Biochemist: The target is pyridoxamine 5'-phosphate oxidase from an unclassified Mycobacterium.

Target sequence: MTDNEAWDMIAAARSGVLTTLRRDGRPVPLPVWHVTDHEAIYVQTPSRSKKLRRIAHDPRGSFLVEEGAAWAELRAVVLPVQCRTLTDVAQSAERLAAIAEKYADHTISAELLPPPVAANYADMVVVELVPDGPPLSWNNAALLGK

Starting minibinder: QIKLDFDTLLKMVYNFLDVDDDDDESIFSDDELIKQIEELIEAFEEHSDGGKLTPSRKEYIRFIVKEWLEERHQ

Co-folded model of the target and the binder:
Amino acid sequence: MTDNEAWDMIAAARSGVLTTLRRDGRPVPLPVWHVTDHEAIYVQTPSRSKKLRRIAHDPRGSFLVEEGAAWAELRAVVLPVQCRTLTDVAQSAERLAAIAEKYADHTISAELLPPPVAANYADMVVVELVPDGPPLSWNNAALLGK
Amino acid sequence: QIKLDFDTLLKMVYNFLDVDDDDDESIFSDDELIKQIEELIEAFEEHSDGGKLTPSRKEYIRFIVKEWLEERHQ
């Protein structure tokens, strides 16, 4: 898969997995919602999430998108990243709005959630993922098409 | 209508569990955390186009919660 094709797949994916690192180096993969812009990935997460503390300690991570049910359909992109919590209010609001637009069909109203869960999601932060190397990609359909 | 799918529920579960206060004590006791996850499952089943989750999907969520709680106490 070309780098452009890899970025197209990242942009189109509904769910990605962000892996961040504990202090002892153990990886913690979590599914997140994201958007892309100019070869960067923007992820929203609750302000109290542990991933923010992990990123503050060690900004390295990886971002995975994948699709396909059968072996012949499997496609994936893994992108090594450096993670940075955005603090600029205007940039953060812009990215949160873009994420809200992308995922509008997949949300639940806060009053339908248990109150502690709703409170957790009331205060969202944006994490910027900047490439730390080229995307690694896998596309089994391309292997068979030759 | 809002489309609620299992992947969305998993995202909510994982990210709720990832919320932790590192002040020597967790925000929720183990029993309170389990209760909140069960209530989230019920809310999902009530409002999802897919309806009730299969027993295996519920067991998977409960397994995730159990593994998280065991790691919390290390």

Structural biologist: All structures and binding outcomes here are computed predictions, not laboratory measurements.

Biochemist: How do p.Gln1Ser and p.Gln36Thr affect the starting binder?

Structural biologist: This mutant is predicted to outperform it by far and becomes the template, our running best. The starting binder has no reliable docking position, whereas Thr36 in helix 2 now rests against target Pro116. Ser1 makes no lasting contact, but neither mutation is tested alone.

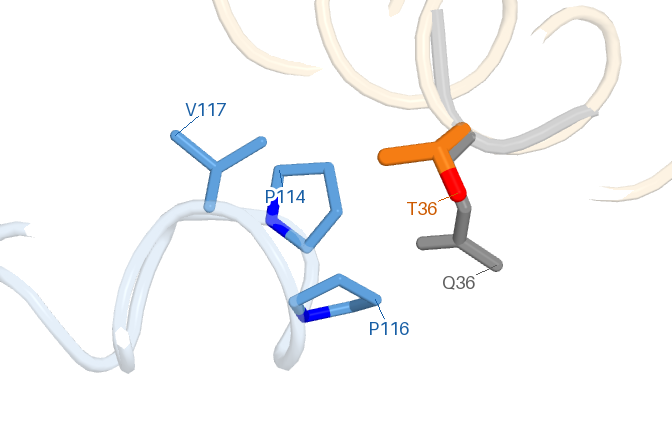
p.Gln36Thr near target Pro114, Pro116 and Val117, with the old side chain gray, the new one orange and target residues blue. Throughout, dashed lines are the polar contacts of just the one model drawn; the text goes by what most predictions agree on, which may be fewer bonds.

Biochemist: Say we engineer p.Leu40Phe into the template. Gain, loss or no real change?

Structural biologist: A large predicted loss. Leu40 in helix 2 nestles against target Pro114 and Val117, while the mutant cannot be placed confidently. The rigid aromatic ring is probably too bulky here.

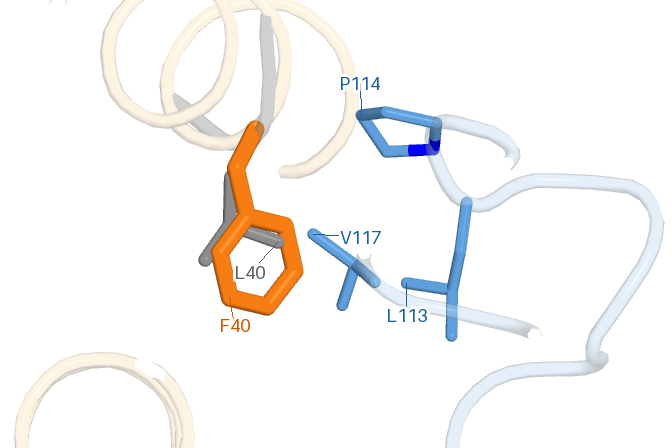
p.Leu40Phe with target Leu113, Pro114 and Val117.

Biochemist: Assume p.Asn15Ile, p.Leu17Thr, p.Asp22Tyr and p.Gln74His. Is binding predicted to drop?

Structural biologist: Yes, steeply, leaving no convincing complex. Asn15 in helix 1 hydrogen-bonds to target Lys51 and the Pro31 backbone, which isoleucine's side chain cannot do. That makes it the main suspect, since the other three positions contribute little contact.

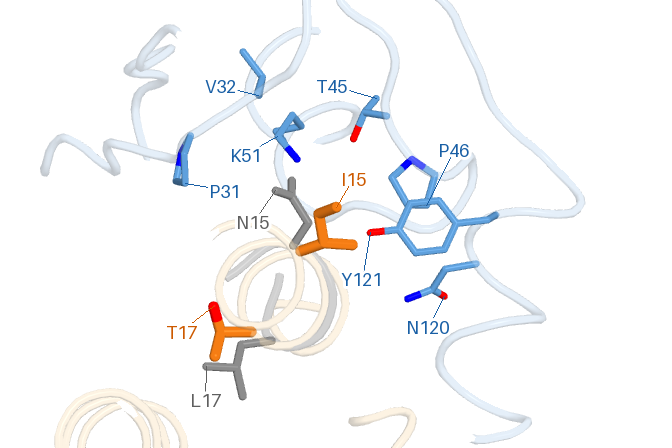
p.Asn15Ile and p.Leu17Thr overlaid on the template's pose, near target Pro31 and Lys51.

Biochemist: How do p.Asp22Glu and p.Thr36Val compare with the template?

Structural biologist: They probably match it, so we keep the template. Loop residue 22 still has no stable partner. Val36 meets target Pro116 as the similarly shaped threonine does, suggesting the hydroxyl is dispensable.

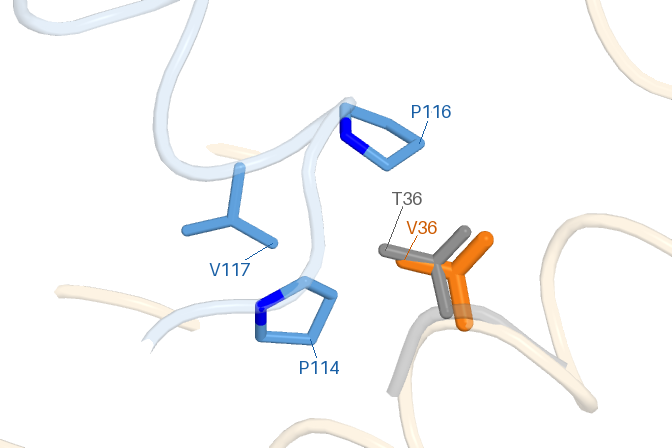
p.Thr36Val with target Pro114, Pro116 and Val117.

Biochemist: Gain, loss or no change with p.Asn15Asp?

Structural biologist: A predicted gain, making this the new template. Residue 15 gives up its hydrogen bonds to target Pro31 and Lys51 for one to Tyr121 and a backbone-mediated one to Asn120. It also lies against target Pro46 and Tyr121, and binder Met12 now reaches that tyrosine. A carboxylate plausibly suits the tyrosine hydroxyl and the positive surroundings.

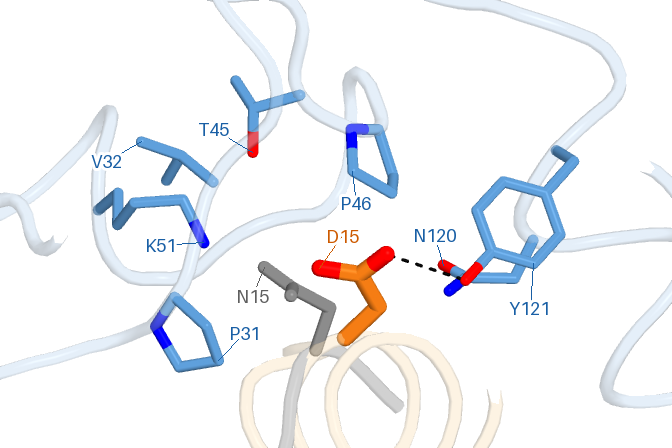
p.Asn15Asp with target Pro31, Pro46, Lys51, Asn120 and Tyr121.

Biochemist: Would p.Glu71Asp lower predicted binding?

Structural biologist: No, it stays level, and the template stands. This helix 3 residue keeps its salt bridge to target Arg22 and adds Arg26, while binder Val19 loses touch with target Asn120. Either acid seems adequate.

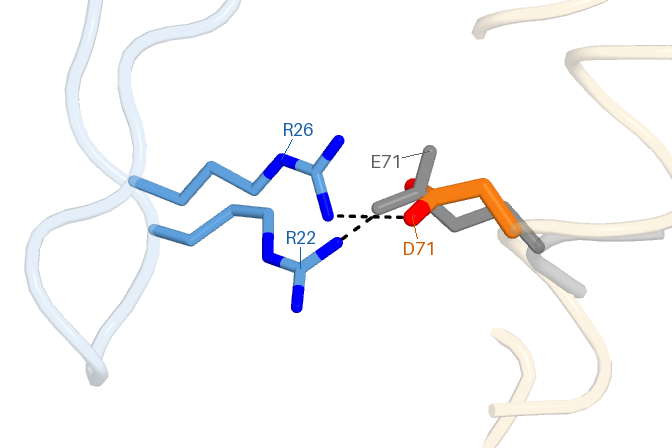
p.Glu71Asp with target Arg22 and Arg26.

Biochemist: How do p.Asp15Arg, p.Leu17Ile, p.Asp18Glu and p.Asp20Asn fare together?

Structural biologist: They probably fall far short, and the model finds no dependable placement. In the template's loop, Asp18 forms salt bridges with target Lys51 and Arg54, and Asp20 with Arg53. Lengthening one acid, neutralizing another and reversing the charge at 15 likely spoils the match to this basic patch, though individual effects are unresolved.

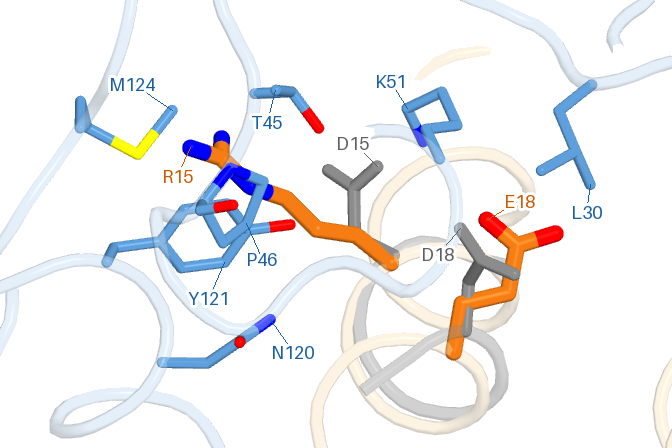
p.Asp18Glu and p.Asp15Arg overlaid on the template's pose, near target Leu30, Lys51 and Tyr121.

Biochemist: Say we introduce p.Asp21Gln and p.Phe28Tyr. Gain, loss or neither?

Structural biologist: Neither, by prediction, so both loop mutations are set aside. Residue 21 only grazes the target, at Arg48 and Arg53 before and Lys50 after. Tyr28 preserves phenylalanine's ring contact with target Pro116.

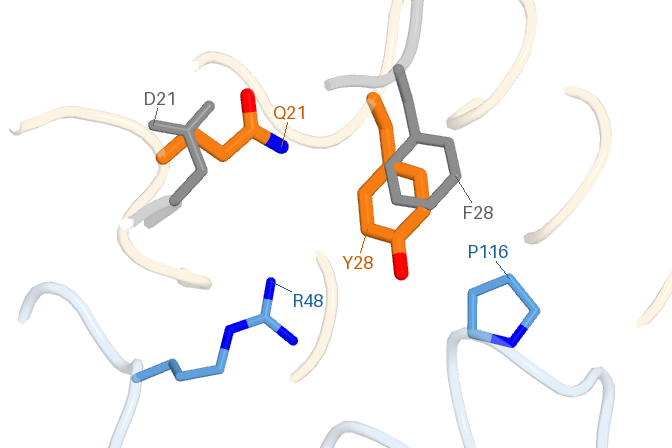
p.Asp21Gln and p.Phe28Tyr with target Arg48 and Pro116.

Biochemist: Is binding expected to fall with p.Asp7Glu?

Structural biologist: No, it should hold steady, so the template remains. Asp7 in helix 1 just brushes target Ser15; the longer glutamate hydrogen-bonds to it and forms a salt bridge with Arg14. Binder Val19 loses its contact with target Asn120, but it is unclear why the new bonds bring no benefit.

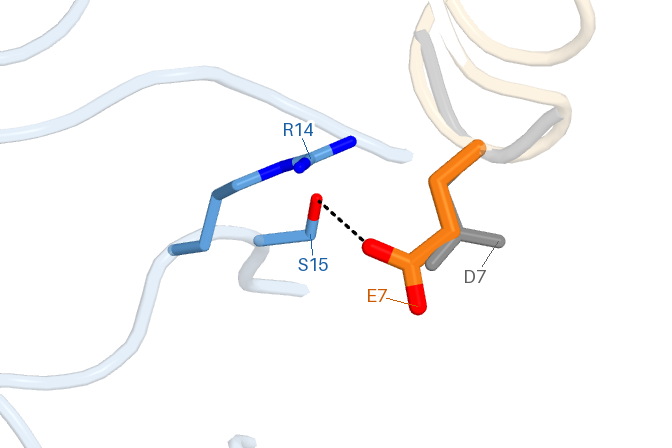
p.Asp7Glu with target Arg14 and Ser15.

Biochemist: How do p.Phe28Met and p.Glu39Val measure up?

Structural biologist: They probably equal the template and are not kept. Met28 still covers target Pro116, so an aromatic ring seems optional. Val39 in helix 2 touches target Pro114 as glutamate does, suggesting that charge matters little there.

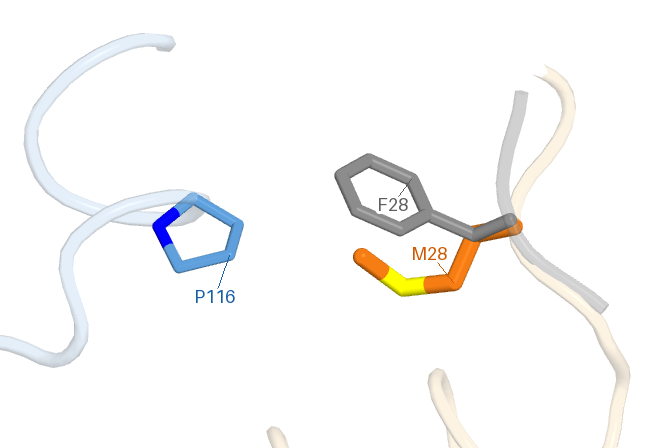
p.Phe28Met with target Pro116.

Biochemist: What about p.Asp7Phe, p.Tyr14Trp, p.Val19Glu and p.Asp20Pro: gain, loss or no change?

Structural biologist: No real change is predicted, so the template stays. Phe7 lies against target Ser15 and Pro31, and Trp14 retains tyrosine's contacts with Leu30 and Pro31. Glu19 leaves target Arg48 and Asn120 for salt bridges with Arg22 and Arg54. Pro20 forfeits the target's Arg53 salt bridge and Arg48 backbone bond, and binder Asp18 loses backbone bonds too. Gains and losses may cancel.

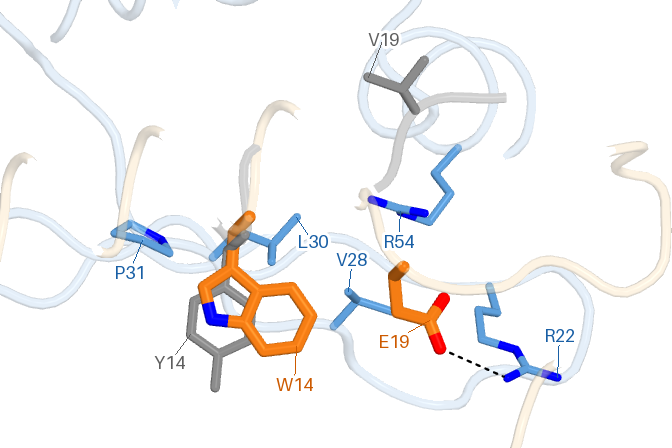
p.Val19Glu and p.Tyr14Trp near target Arg22, Leu30, Pro31 and Arg54, with the old binder overlaid on the new pose.

Biochemist: Assume p.Lys3Ile, p.Val19Gln, p.Asp24Gly and p.Ala43Val. Does predicted binding drop?

Structural biologist: No, it rises, and this mutant becomes the template. Near the N-terminus, Ile3 trades lysine's salt bridge with target Asp105 for a backbone hydrogen bond, and also contacts His106. Val43 in helix 2 reaches target Leu112 and Pro114, where alanine makes little contact. Gln19 keeps target Arg48 but not Asn120, while Gly24 and Asp18 lose salt bridges to target Arg53 and Lys51, respectively. Closer packing may outweigh those losses, but no single mutation can take the credit.

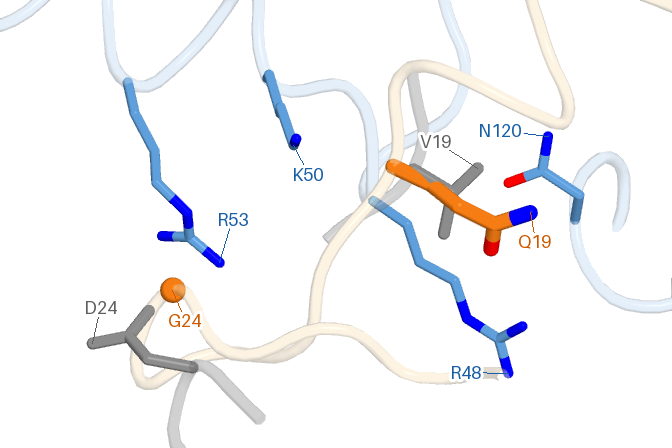
p.Val19Gln and p.Asp24Gly with target Arg48, Lys50, Arg53 and Asn120.

Biochemist: How does p.Tyr14Asn compare with this template?

Structural biologist: It probably performs alike and is not adopted. Asn14 in helix 1 still touches target Leu30 and Pro31, so a large ring appears unnecessary. Elsewhere, binder Asp18 regains its bonds to target Lys51, while Ile2 slips off target Ile108.

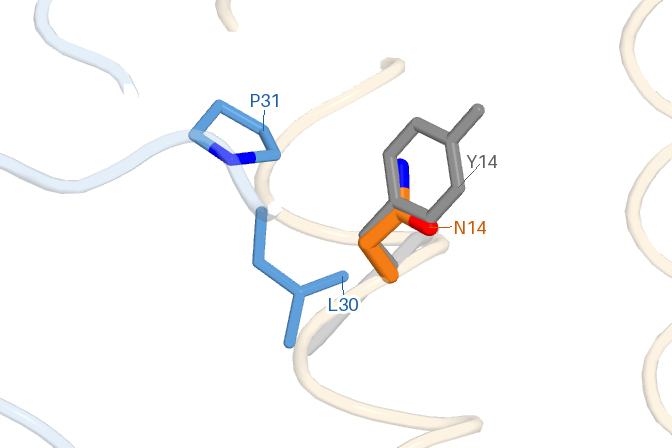
p.Tyr14Asn with target Leu30 and Pro31.

Biochemist: Say we make p.Lys11Leu. Gain, loss or no change?

Structural biologist: No real change is expected, so lysine stays. Both side chains extend from helix 1 onto target Pro31, Val32 and Trp33, suggesting that lysine serves mainly through its hydrocarbon stem.

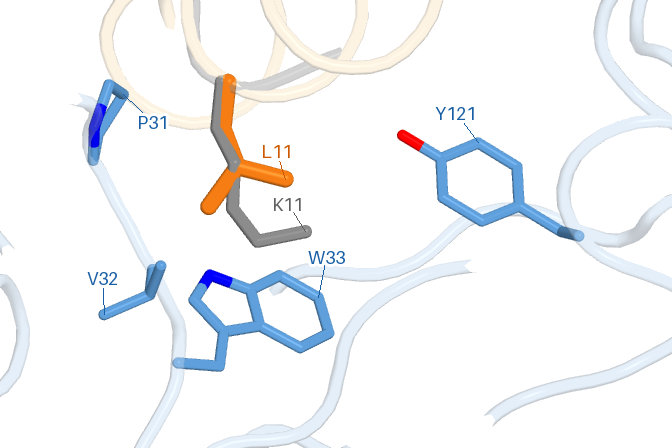
p.Lys11Leu with target Pro31, Val32 and Trp33.

Biochemist: Would p.Phe16Lys with p.Asp20Glu reduce predicted binding?

Structural biologist: Yes, so neither is kept. Phe16 in helix 1 covers target Pro116 and Val117, whereas lysine offers only a hydrogen bond to the Pro116 backbone. Glu20 retains the target's Arg48 backbone bond and Arg53 salt bridge, making lost hydrophobic packing the likelier cause.

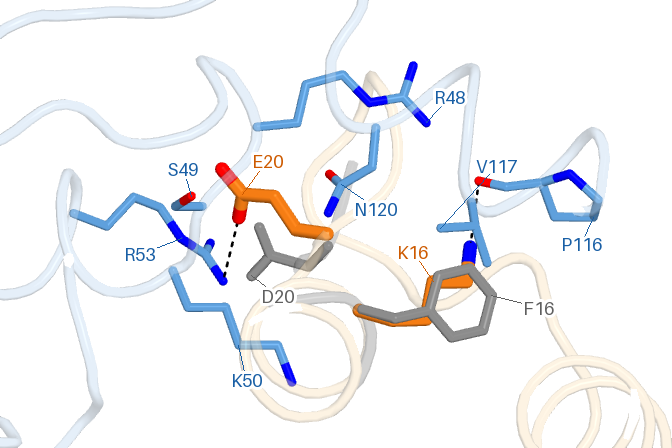
p.Asp20Glu and p.Phe16Lys with target Arg48, Arg53, Pro116 and Val117.

Biochemist: How do p.Gln19Glu, p.Asp20Ala, p.Asp23Ala and p.Leu40Ser affect the binder?

Structural biologist: They probably underperform the template. Glu19 adds a salt bridge to target Arg48, but Ala20 loses the one to Arg53, and residue 23 stays peripheral. Small, polar Ser40 scarcely reaches target Pro114, which leucine packs against. Either loss could contribute.

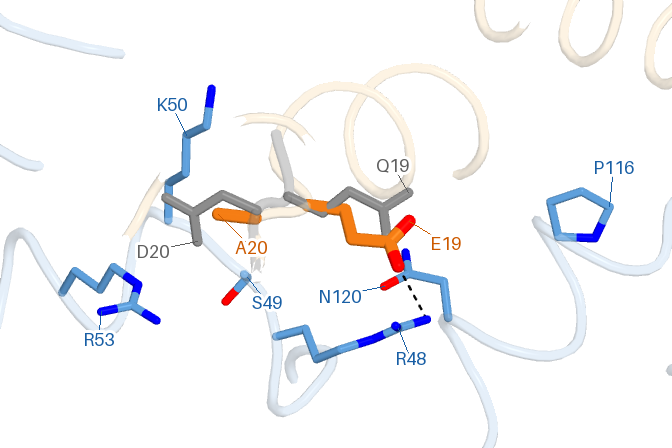
p.Gln19Glu and p.Asp20Ala with target Arg48, Lys50, Arg53 and Asn120.

Biochemist: Which design ranks best overall?

Structural biologist: The current template, carrying p.Gln1Ser, p.Lys3Ile, p.Asn15Asp, p.Val19Gln, p.Asp24Gly, p.Gln36Thr and p.Ala43Val. It is predicted to bind far better than the starting binder, with a confidently modelled interface.

Final sequence: SIILDFDTLLKMVYDFLDQDDDDGESIFSDDELIKTIEELIEVFEEHSDGGKLTPSRKEYIRFIVKEWLEERHQ

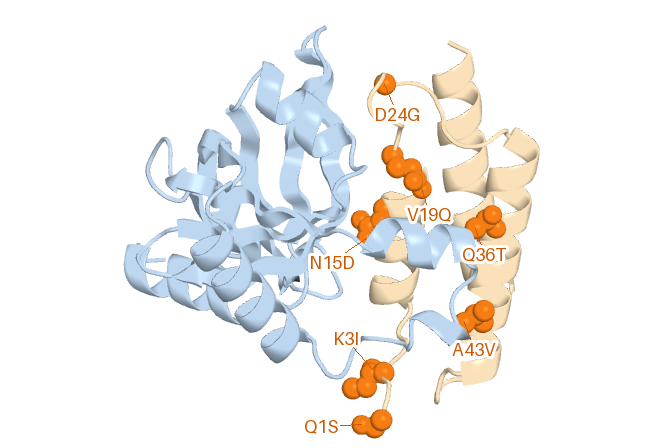
The final complex, with the target pale blue, the binder pale orange and side chains that differ from the start as orange spheres.

Biochemist: What does this target want from a binder?

Structural biologist: The predictions favor nonpolar packing along the target's Leu112 to Val117 stretch, using phenylalanine at binder position 16, threonine or valine at 36, leucine at 40 and valine at 43. They also favor aspartate at 15, beside target Tyr121, and loop acids at 18 and 20 facing target Arg54 and Arg53. Binder residues 2 to 4 add contact along target Asp105 to Ile108, while positions 11, 14 and 28 tolerate varied side chains.

The clearest thing to avoid is phenylalanine at 40. Serine there, lysine at 16, and isoleucine or arginine at 15 are also suspect, though tested only in combinations. Extra salt bridges at 7 or 71 bring no predicted gain.